Engineer: What surface does this nanobody cover on its target, a bacterial AraC effector-binding domain-containing protein?

The target sequence is MTDPVRFETGRPMLLGGLRRHHAFAHADFGGQWRDFSALGPLPGQLGEHAYGVICGVTATECEYMCAVEVAALEVLPKMLRRMRIEPQTYAVFLHRGHVSTMPHTWQQALEWLAQSAYQSAHKPDFERYGAAFDPDTGSGEVELWLAVLPRQAIA

The starting nanobody is QVQLQESGGGLVQAGGSLRLSCTASGRTFLISFMGWFRQAPGKEREFVATVRLSDGSTDYADSVKGRFTISRDNAKNTVYLQMNSLKPEDTAVYYCAAVQIFREGSGPFLIYWGQGTQVTVSS

Structure prediction before any mutation:
């Protein structure tokens, strides 16, 4: 069983980034990250972390956003999208290895949630990439931030 | 994890029918959708049909609407693809897929793929 490495009360963040549709039949998340990286630093970018957010999912496709934190007043290029992350409690899990195995780490995190004293906050979950991740190899450490609330008693 | 096993492929004359089956095993209680994709020689894989396991609602690629029917048997963790009025352009490897979605409309997901079953439609 995988436990969170920590709990953290997240601060508000504004994320700016590249949001794309992927058909499951031929998804190319690596290409999306390459295209996003080629833009260089965004106007008003804060910090050194990058973020990955699954914004939509259906039976046949998903929508994924590659992002960085930006200042609330910055003007982003028109092709980029904006997402607000509100303060809330996160259970933070650590993925070690290549990103192709990250869905299994997500599965372990969600299995933990089901057995825990917490439930989904129904707010964006996200991946956070920092210095311990090597984008050239697609491997390293990635944090998985699962938005949680204490489990409610039945009303 | 989830393992998928396809069966029912083969050789059939144009205008004929085949029925594909896909049985899921393992942690199947979390699967949201099951469906079929196909890959013809020299082409990219494409969507064929899907069914939501909770309510039986279906969706189809335009190229197969009216000819293919997807159905489910939740008690057996099995989905079926009834393929009627087959055409040579339906020749492909057909892959079963299972999609696990943890929260409606967003958030983490997993996709499991079967090994594929060959369907060949002769003219």
């Amino acid at each position: 069983m995988t436990d969170p490495v920590r709990f953290e009360t997240g601060r508000p963040m504004l994320l700016g980034g590249l949001r794309r549709h992927h058909a499951f039949a031929h998804a190319d998340f690596g290409g999306q990250w390459r295209d996003f990286s080629a833009l260089g630093p965004l106007p008003g970018q804060l910090g050194e972390h990058a973020y990955g957010v699954i914004c939509g999912v259906t039976a046949t496709e998903c929508e994924y956003m590659c992002a960085v934190e930006v200042a609330a007043l910055e003007v982003l290029p028109k092709m980029l999208r904006r997402m607000r992350i509100e303060p809330q409690t996160y259970a933070v899990f650590l993925h070690r290895g290549h990103v192709s195995t990250m869905p299994h780490t997500w599965q372990q995190a969600l299995e933990w949630l089901a057995q825990s004293a917490y439930q989904s906050a129904h707010k964006p979950d996200f991946e956070r990439y920092g210095a311990a991740f090597d984008p050239d190899t697609g491997s390293g450490e990635v944090e998985l931030w699962l938005a949680v609330l204490p489990r409610q008693a039945i009303a | 994890q989830v393992q998928l096993q396809e069966s029912g492929g083969g050789l059939v004359q144009a205008g004929g029918s085949l029925r594909l089956s896909c049985t899921a095993s393992g942690r199947t209680f979390l699967i949201s959708f099951m469906g079929w994709f196909r890959q013809a020689p020299g082409k990219e894989r494409e969507f064929v049909a899907t069914v939501r396991l909770s309510d039986g609602s279906t969706d189809y690629a335009d190229s197969v609407k009216g000819r293919f029917t997807i159905s489910r048997d939740n008690a057996k963790n099995t989905v079926y693809l009834q393929m009627n009025s087959l055409k040579p352009e339906d020749t492909a490897v057909y892959y079963c897929a299972a999609v696990q979605i943890f929260r409606e409309g967003s958030g983490p997901f997993l996709i499991y793929w079967g090994q594929g079953t060959q369907v060949t439609v002769s003219s």

Analyst: It covers a loop bearing Phe24 and Ala25, a strand-and-loop stretch from Ile54 to Cys62, a helix including Trp106, Gln107 and Leu110, and a polar patch at His122 and Asp125. The binder's CDR3 loop makes most of the contacts, helped by CDR1 and the framework. Numbering is sequential along each chain and follows no antibody scheme. All structures and outcomes are computed, not measured, with each effect drawn from comparing predicted interfaces.

Engineer: Round 1 is Phe33→Leu + Pro108→Ile + Ile111→Leu. What happens?

Analyst: Predicted affinity falls sharply. In the starting design, Phe33 in CDR1 rests on target Ala59, while in CDR3 Pro108 lies against target Trp106 and Leu110, and Ile111 against target Phe24. The variant has no reliable placement. Proline restricts the backbone, so replacing it may unsettle the loop, though its effect is not isolated.

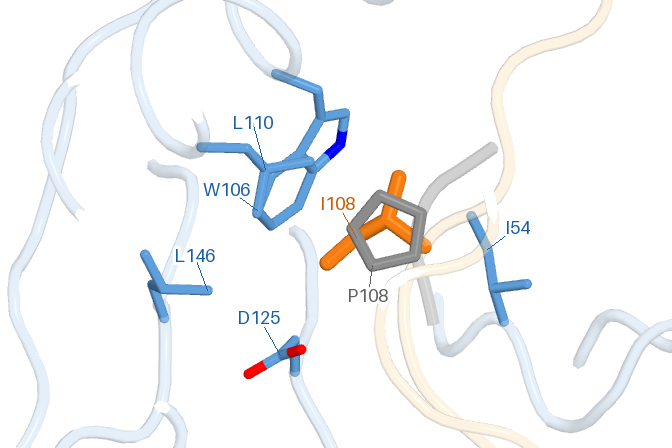
Pro108→Ile near target Trp106 and Leu110, with the old side chain gray, the new one orange and target residues blue. Throughout, dashed lines are the polar contacts of just the one model drawn; a bond that most other predictions lack is treated as absent in the text.

Engineer: What about round 2, Arg103→Asn + Tyr112→Phe, both in CDR3?

Analyst: That is a predicted loss. Arg103 lies against target His122 and forms a salt bridge with Asp125, whereas asparagine only hydrogen-bonds to His122. Binder residue 112 grazes target Gln107 either way, and binder Gln1 gains a backbone hydrogen bond to that glutamine. The contacts do not settle which mutation is responsible.

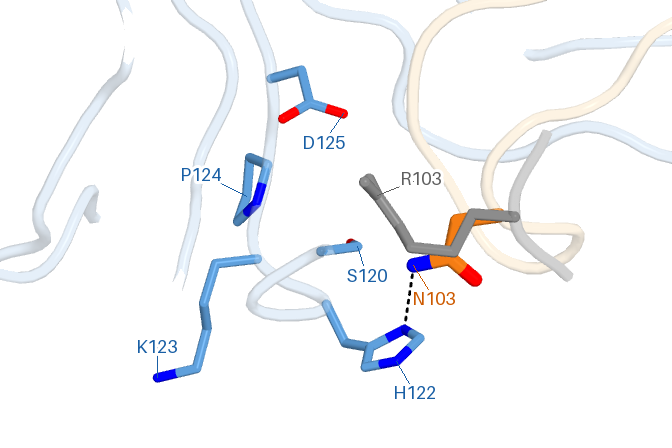
Arg103→Asn beside target His122 and Asp125.

Engineer: Round 3 tries Ile101→Leu + Gly107→Phe + Phe109→Arg in the same loop.

Analyst: The predicted loss is large. Originally Ile101 touches target Val57 and Thr58, Gly107 makes a backbone-to-backbone hydrogen bond with target Ile54, and Phe109 nestles among target Phe24, Ile54, Val57 and Cys62. No dependable complex emerges afterward. A charge probably suits that hydrophobic cluster poorly, and a ring replacing glycine could hinder the backbone pairing.

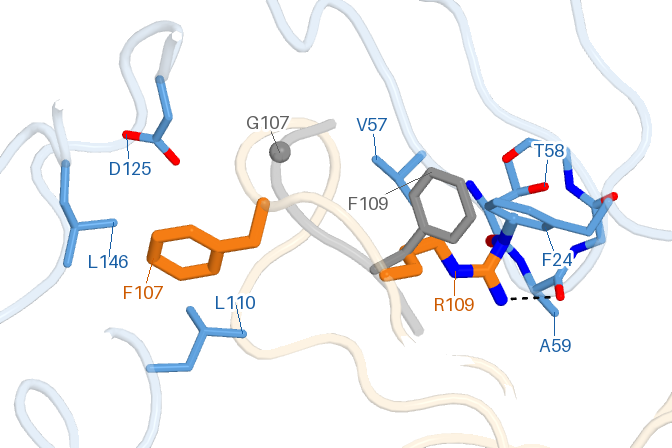
Phe109→Arg and Gly107→Phe, with target residues including Phe24, Val57 and Leu110.

Engineer: And round 4, Ser106→Ala + Pro108→Ile + Ile111→Met?

Analyst: Predicted affinity drops steeply, and the binding geometry becomes uncertain. Ser106 only brushes the target strand from Ile54 to Val57, while Pro108 and Ile111 supply nonpolar contacts with the target's helix and Phe24. Pro108→Ile is shared with round 1, which makes it a suspect without proving the case.

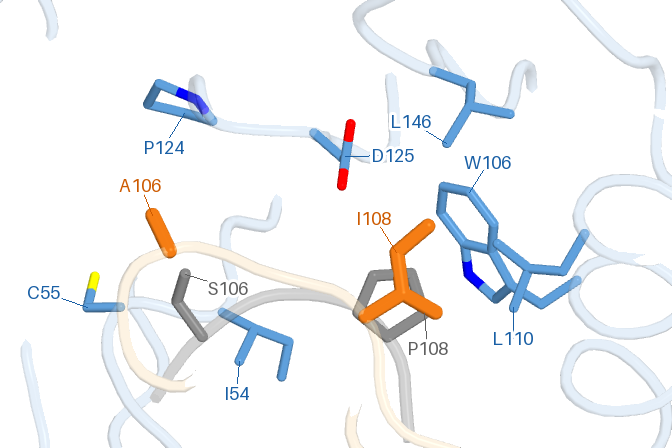
Pro108→Ile and Ser106→Ala, with target Ile54, Cys55, Trp106 and Leu110.

Engineer: How does round 5 go, with Phe102→Tyr + Arg103→Tyr + Phe109→Ala?

Analyst: It brings a large predicted loss. Phe102, which lies on target Gln107 and Leu110, acquires a hydroxyl, and residue 103 gives up its charge beside target Asp125. The new contacts cannot be read reliably, but alanine is probably too small to fill Phe109's place in the hydrophobic cluster.

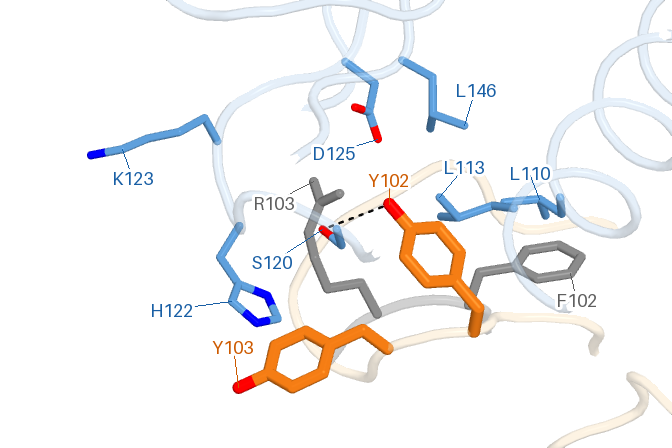
Phe102→Tyr and Arg103→Tyr, with target Leu110, His122 and Asp125.

Engineer: Round 6 makes Val99→Gly + Phe102→Trp + Ser106→Thr.

Analyst: Predicted affinity falls a long way, leaving no trustworthy arrangement. Val99, early in CDR3, touches target Phe24 with a side chain that glycine lacks. The other mutations add bulk beside the target's helix and strand, so lost packing and crowding are both plausible causes.

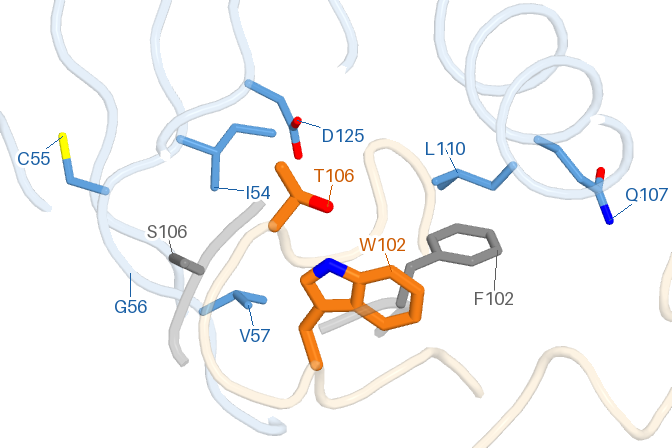
Phe102→Trp and Ser106→Thr laid onto the earlier design's pose, with target Ile54 to Val57, Gln107 and Leu110.

Engineer: What comes of Phe102→Leu + Pro108→Leu in round 7?

Analyst: A large predicted loss. Both original residues lean on the target helix around Leu110, and the variant cannot be placed with confidence. Leucine is hydrophobic too, which suggests that this surface also needs a particular shape, perhaps the flat ring or the proline's bend.

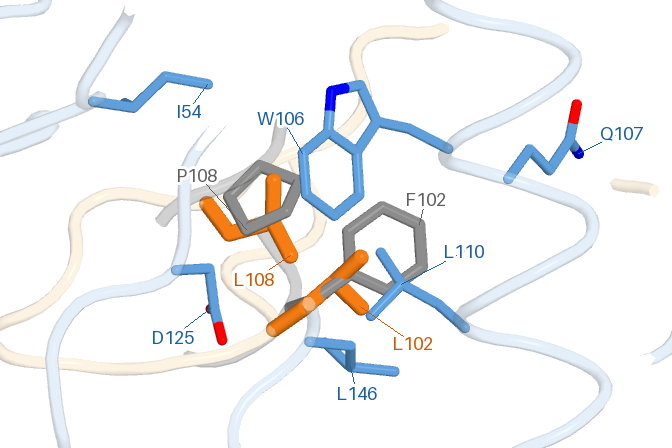
Pro108→Leu and Phe102→Leu, with target Trp106, Gln107 and Leu110.

Engineer: And Val99→Leu + Ile111→Leu in round 8?

Analyst: Predicted affinity rises. Both leucines keep contact with target Phe24, and Leu99, longer than valine, also reaches target Ala59. Framework Arg45 gains a hydrogen bond to the backbone of target Ala25, while binder Ile101 loses target Thr58. The pair may fill the space around Phe24 more snugly. Both mutations carry forward in the best design so far.

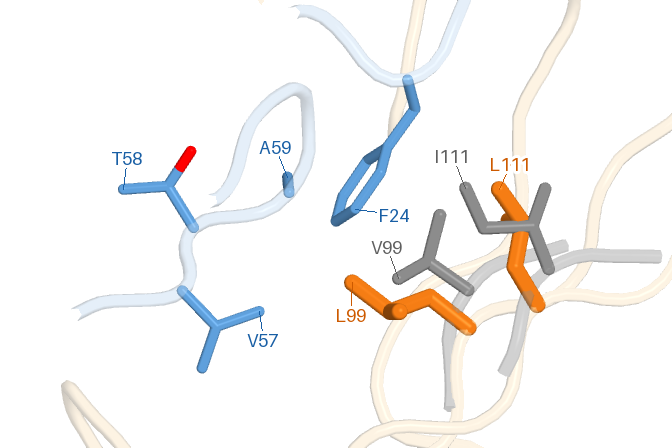
Val99→Leu and Ile111→Leu, with target Phe24, Val57, Thr58 and Ala59.

Engineer: On that design, round 9 tries Leu99→Ile + Phe102→Tyr + Arg103→Lys.

Analyst: Predicted affinity falls. Ile99 keeps target Phe24 but loses Ala59. Phe102, which now touches target Leu110, Leu113, Ser120 and Leu146, retains only Leu110 as tyrosine. Lys103 preserves the salt bridge to target Asp125 and a hydrogen bond to the backbone of Lys123, but leaves His122. Thinner packing across these sites may explain the loss.

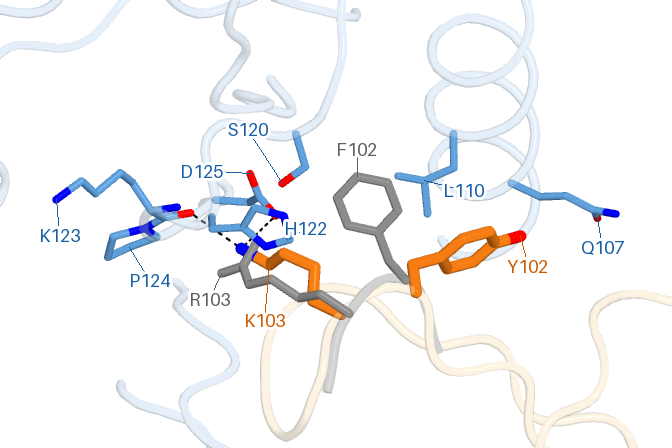
Arg103→Lys and Phe102→Tyr, with target Leu110, His122, Lys123 and Asp125.

Engineer: What does round 10 show for Phe109→Tyr + Leu111→Ile + Tyr112→Leu?

Analyst: A steep fall in predicted affinity. Tyr109 touches the same hydrophobic cluster, and Ile111 stays on target Phe24. Leu112 loses the hydrogen bond that Tyr112 now makes to target Gln107, and binder Arg45 loses its bond to target Ala25. A hydroxyl in nonpolar surroundings could be costly, but the contacts alone do not explain so large a fall.

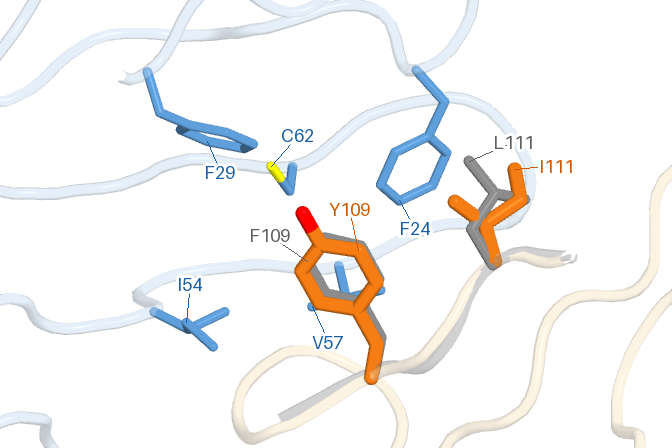
Phe109→Tyr and Leu111→Ile, with target Phe24, Ile54, Val57 and Cys62.

Engineer: Round 11 is Arg103→Met + Gly107→Asp + Leu110→Pro.

Analyst: The result is a large predicted loss, with no settled binding mode. Beforehand, Arg103 meets the polar patch, Gly107 pairs with target Ile54, and the binder's own Leu110 rests on target Pro103 and Gln107. Replacing glycine and introducing proline both restrict the backbone, which might distort the loop on either side of Phe109.

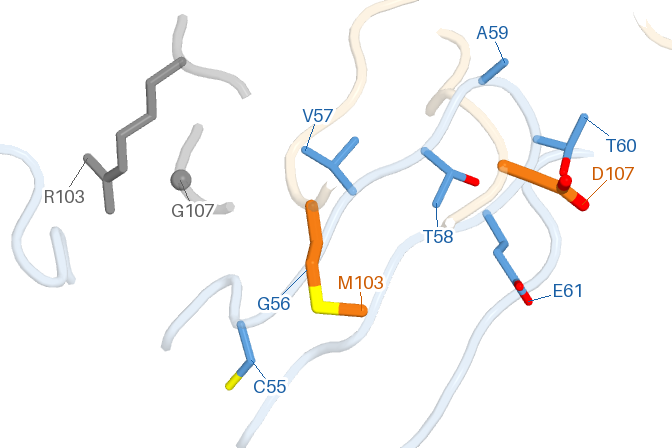
Arg103→Met and Gly107→Asp laid onto the earlier design's pose, with target Cys55 to Glu61.

Engineer: How about round 12, Leu99→Tyr + Phe102→Ile + Ser106→Ile?

Analyst: Predicted affinity falls heavily, and the new contacts are uncertain. Tyrosine may be too large for Leu99's place by target Phe24 and Ala59. The isoleucines remove Phe102's ring from the target helix and put a branched side chain where Ser106 skims the strand. Any of these could contribute.

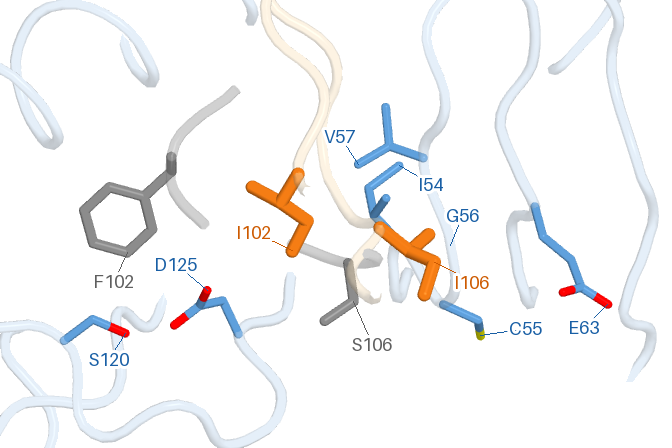
Phe102→Ile and Ser106→Ile laid onto the earlier design's pose, with target Ile54 to Val57, Ser120 and Asp125.

Engineer: And round 13, Leu99→Ile + Phe109→Arg?

Analyst: The predicted loss is again large. Both original side chains touch target Phe24, and the variant finds no convincing position. Ile99 still allows a defined complex in round 9, whereas neither Arg109 variant does, so charge in the hydrophobic cluster is the likelier cause.

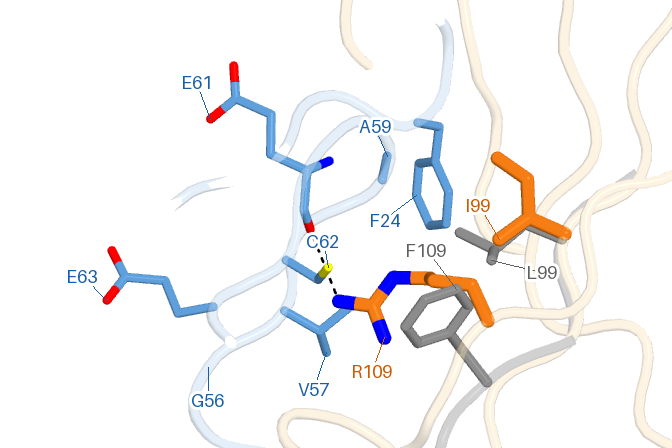
Phe109→Arg and Leu99→Ile, with target Phe24, Val57, Ala59 and Cys62.

Engineer: Round 14 combines CDR1 and CDR3 mutations, Leu30→Glu + Phe33→Tyr + Ser106→Gly.

Analyst: Predicted affinity rises sharply. Locally, little changes: residue 30 has no stable target contact either way, Tyr33 stays on target Ala59, and Gly106 still skims the strand. Elsewhere, binder Phe29 settles onto target Leu110 and Glu111. Binder Gln1 and Gly105 lose their hydrogen bonds to target His104 and Val57 respectively, and Arg27 loses its salt bridge to target Glu111.

Glycine's flexibility or a shift in CDR1 may let the loops seat better, but no single mutation can take the credit. All three join the best design so far.

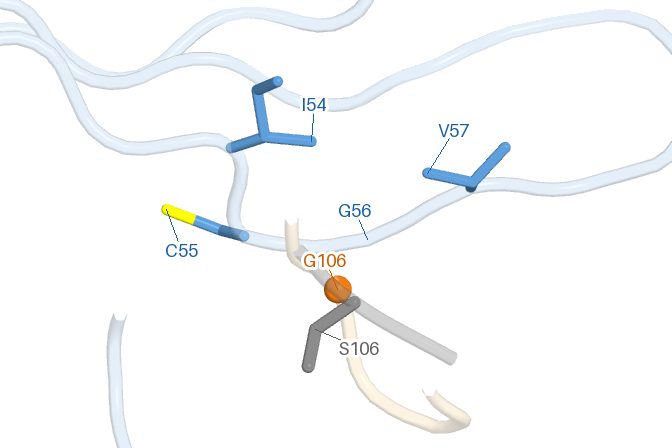
Ser106→Gly beside target Ile54, Cys55, Gly56 and Val57.

Engineer: What follows from Arg27→Ala + Arg103→Asp + Leu111→Met in round 15?

Analyst: Predicted affinity is essentially unchanged, so these are not kept. Residue 27 in CDR1 has no lasting target contact before or after, and Met111 still touches target Phe24. Asp103 trades arginine's packing on target His122 and salt bridge with Asp125 for a hydrogen bond to His122. The bridge seems dispensable here, unless the other mutations offset its loss.

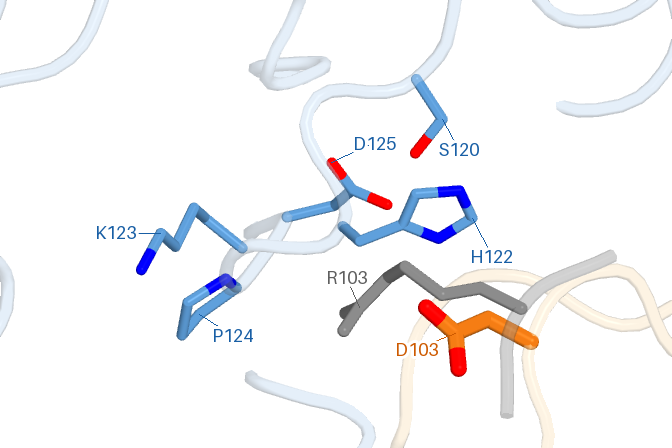
Arg103→Asp beside target His122 and Asp125.

Engineer: Round 16 tries Ile101→Tyr + Gly107→Gln + Tyr112→Leu.

Analyst: That gives a large predicted loss and no reliable complex. Beforehand, Ile101 touches target Val57, Gly107 bonds to the backbone of target Ile54, and Tyr112 hydrogen-bonds to target Gln107. Aromatic, acidic and neutral polar replacements of Gly107 all accompany large losses, suggesting little tolerance for a side chain, although none is tested alone.

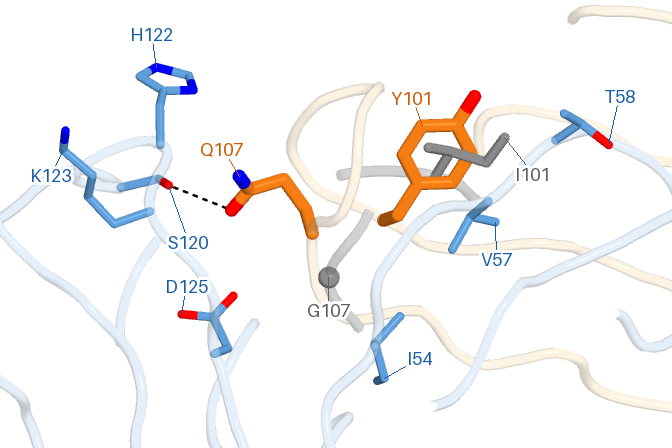
Gly107→Gln and Ile101→Tyr, with target residues including Ile54, Val57 and Thr58.

Engineer: What about Leu99→Ile + Ile101→Val in round 17?

Analyst: Predicted affinity falls. Leu99 now touches target Phe24, Val57 and Ala59, and isoleucine loses Val57. Val101 keeps its own contact with Val57 using one carbon fewer. Both mutations are conservative, but earlier branching and a shorter reach may loosen the fit against the strand.

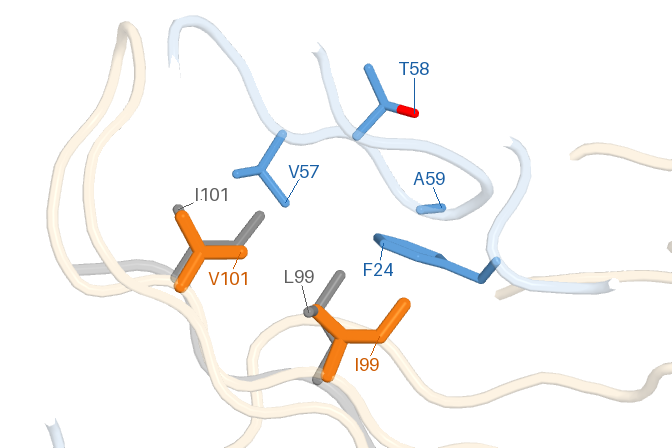
Leu99→Ile and Ile101→Val, with target Phe24, Val57 and Ala59.

Engineer: And round 18, Arg27→Ala + Arg103→Asp + Tyr112→Thr?

Analyst: This is a predicted gain, and the mutations are kept. Residue 27 remains without a stable contact, Asp103 again swaps arginine's contacts for a hydrogen bond to target His122, and Thr112 gives up the bond to target Gln107. Hydrogen bonds appear elsewhere: binder Gln1 to target His104, framework Glu44 to target His26, and binder Glu104 to target Val57 through their backbones.

Compared with round 15, this variant has Thr112 and retains Leu111, so either difference could matter, perhaps by changing how the binder seats.

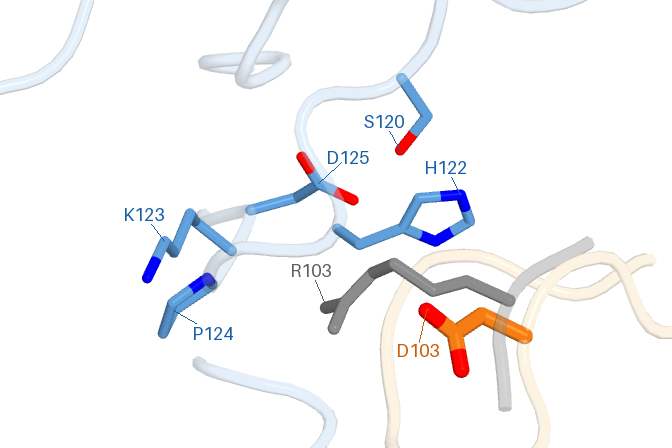
Arg103→Asp, with target Ser120, His122 and Asp125.

Engineer: Which design is best overall?

Analyst: The one from round 18, with a large predicted gain over the start and a confidently modelled interface. It carries Arg27→Ala + Leu30→Glu + Phe33→Tyr + Val99→Leu + Arg103→Asp + Ser106→Gly + Ile111→Leu + Tyr112→Thr.

Its sequence is QVQLQESGGGLVQAGGSLRLSCTASGATFEISYMGWFRQAPGKEREFVATVRLSDGSTDYADSVKGRFTISRDNAKNTVYLQMNSLKPEDTAVYYCAALQIFDEGGGPFLLTWGQGTQVTVSS

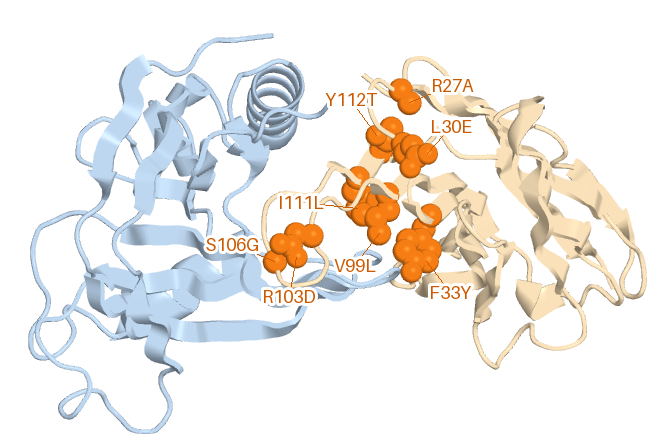
The whole final complex, with the target pale blue, the binder pale orange and side chains that differ from the start as orange spheres.

Engineer: So what does this target want from a binder?

Analyst: The predictions favor a closely fitted, hydrophobic CDR3. Binder Phe109 fills the cluster of target Phe24, Ile54, Val57 and Cys62, with leucines at 99 and 111 also on Phe24 and Ile101 on Val57. Binder Phe102, Pro108 and Leu110 cover the helix, helped by Phe29 from CDR1, while Gly107 pairs with the strand backbone.

Around that core, they favor glycine at binder position 106, tyrosine at 33 against target Ala59, and aspartate at 103 bonding to target His122, though each arrives with other mutations. Neither starting salt bridge appears essential, nor does a contact from binder residue 112.

Since every round combines mutations, the warnings are also inferences. The predictions argue against charge, added polarity or a small side chain at binder position 109, against replacing Phe102, Gly107 or Pro108, against extra bulk at 106, and against trading Leu99 even for its isomer, isoleucine.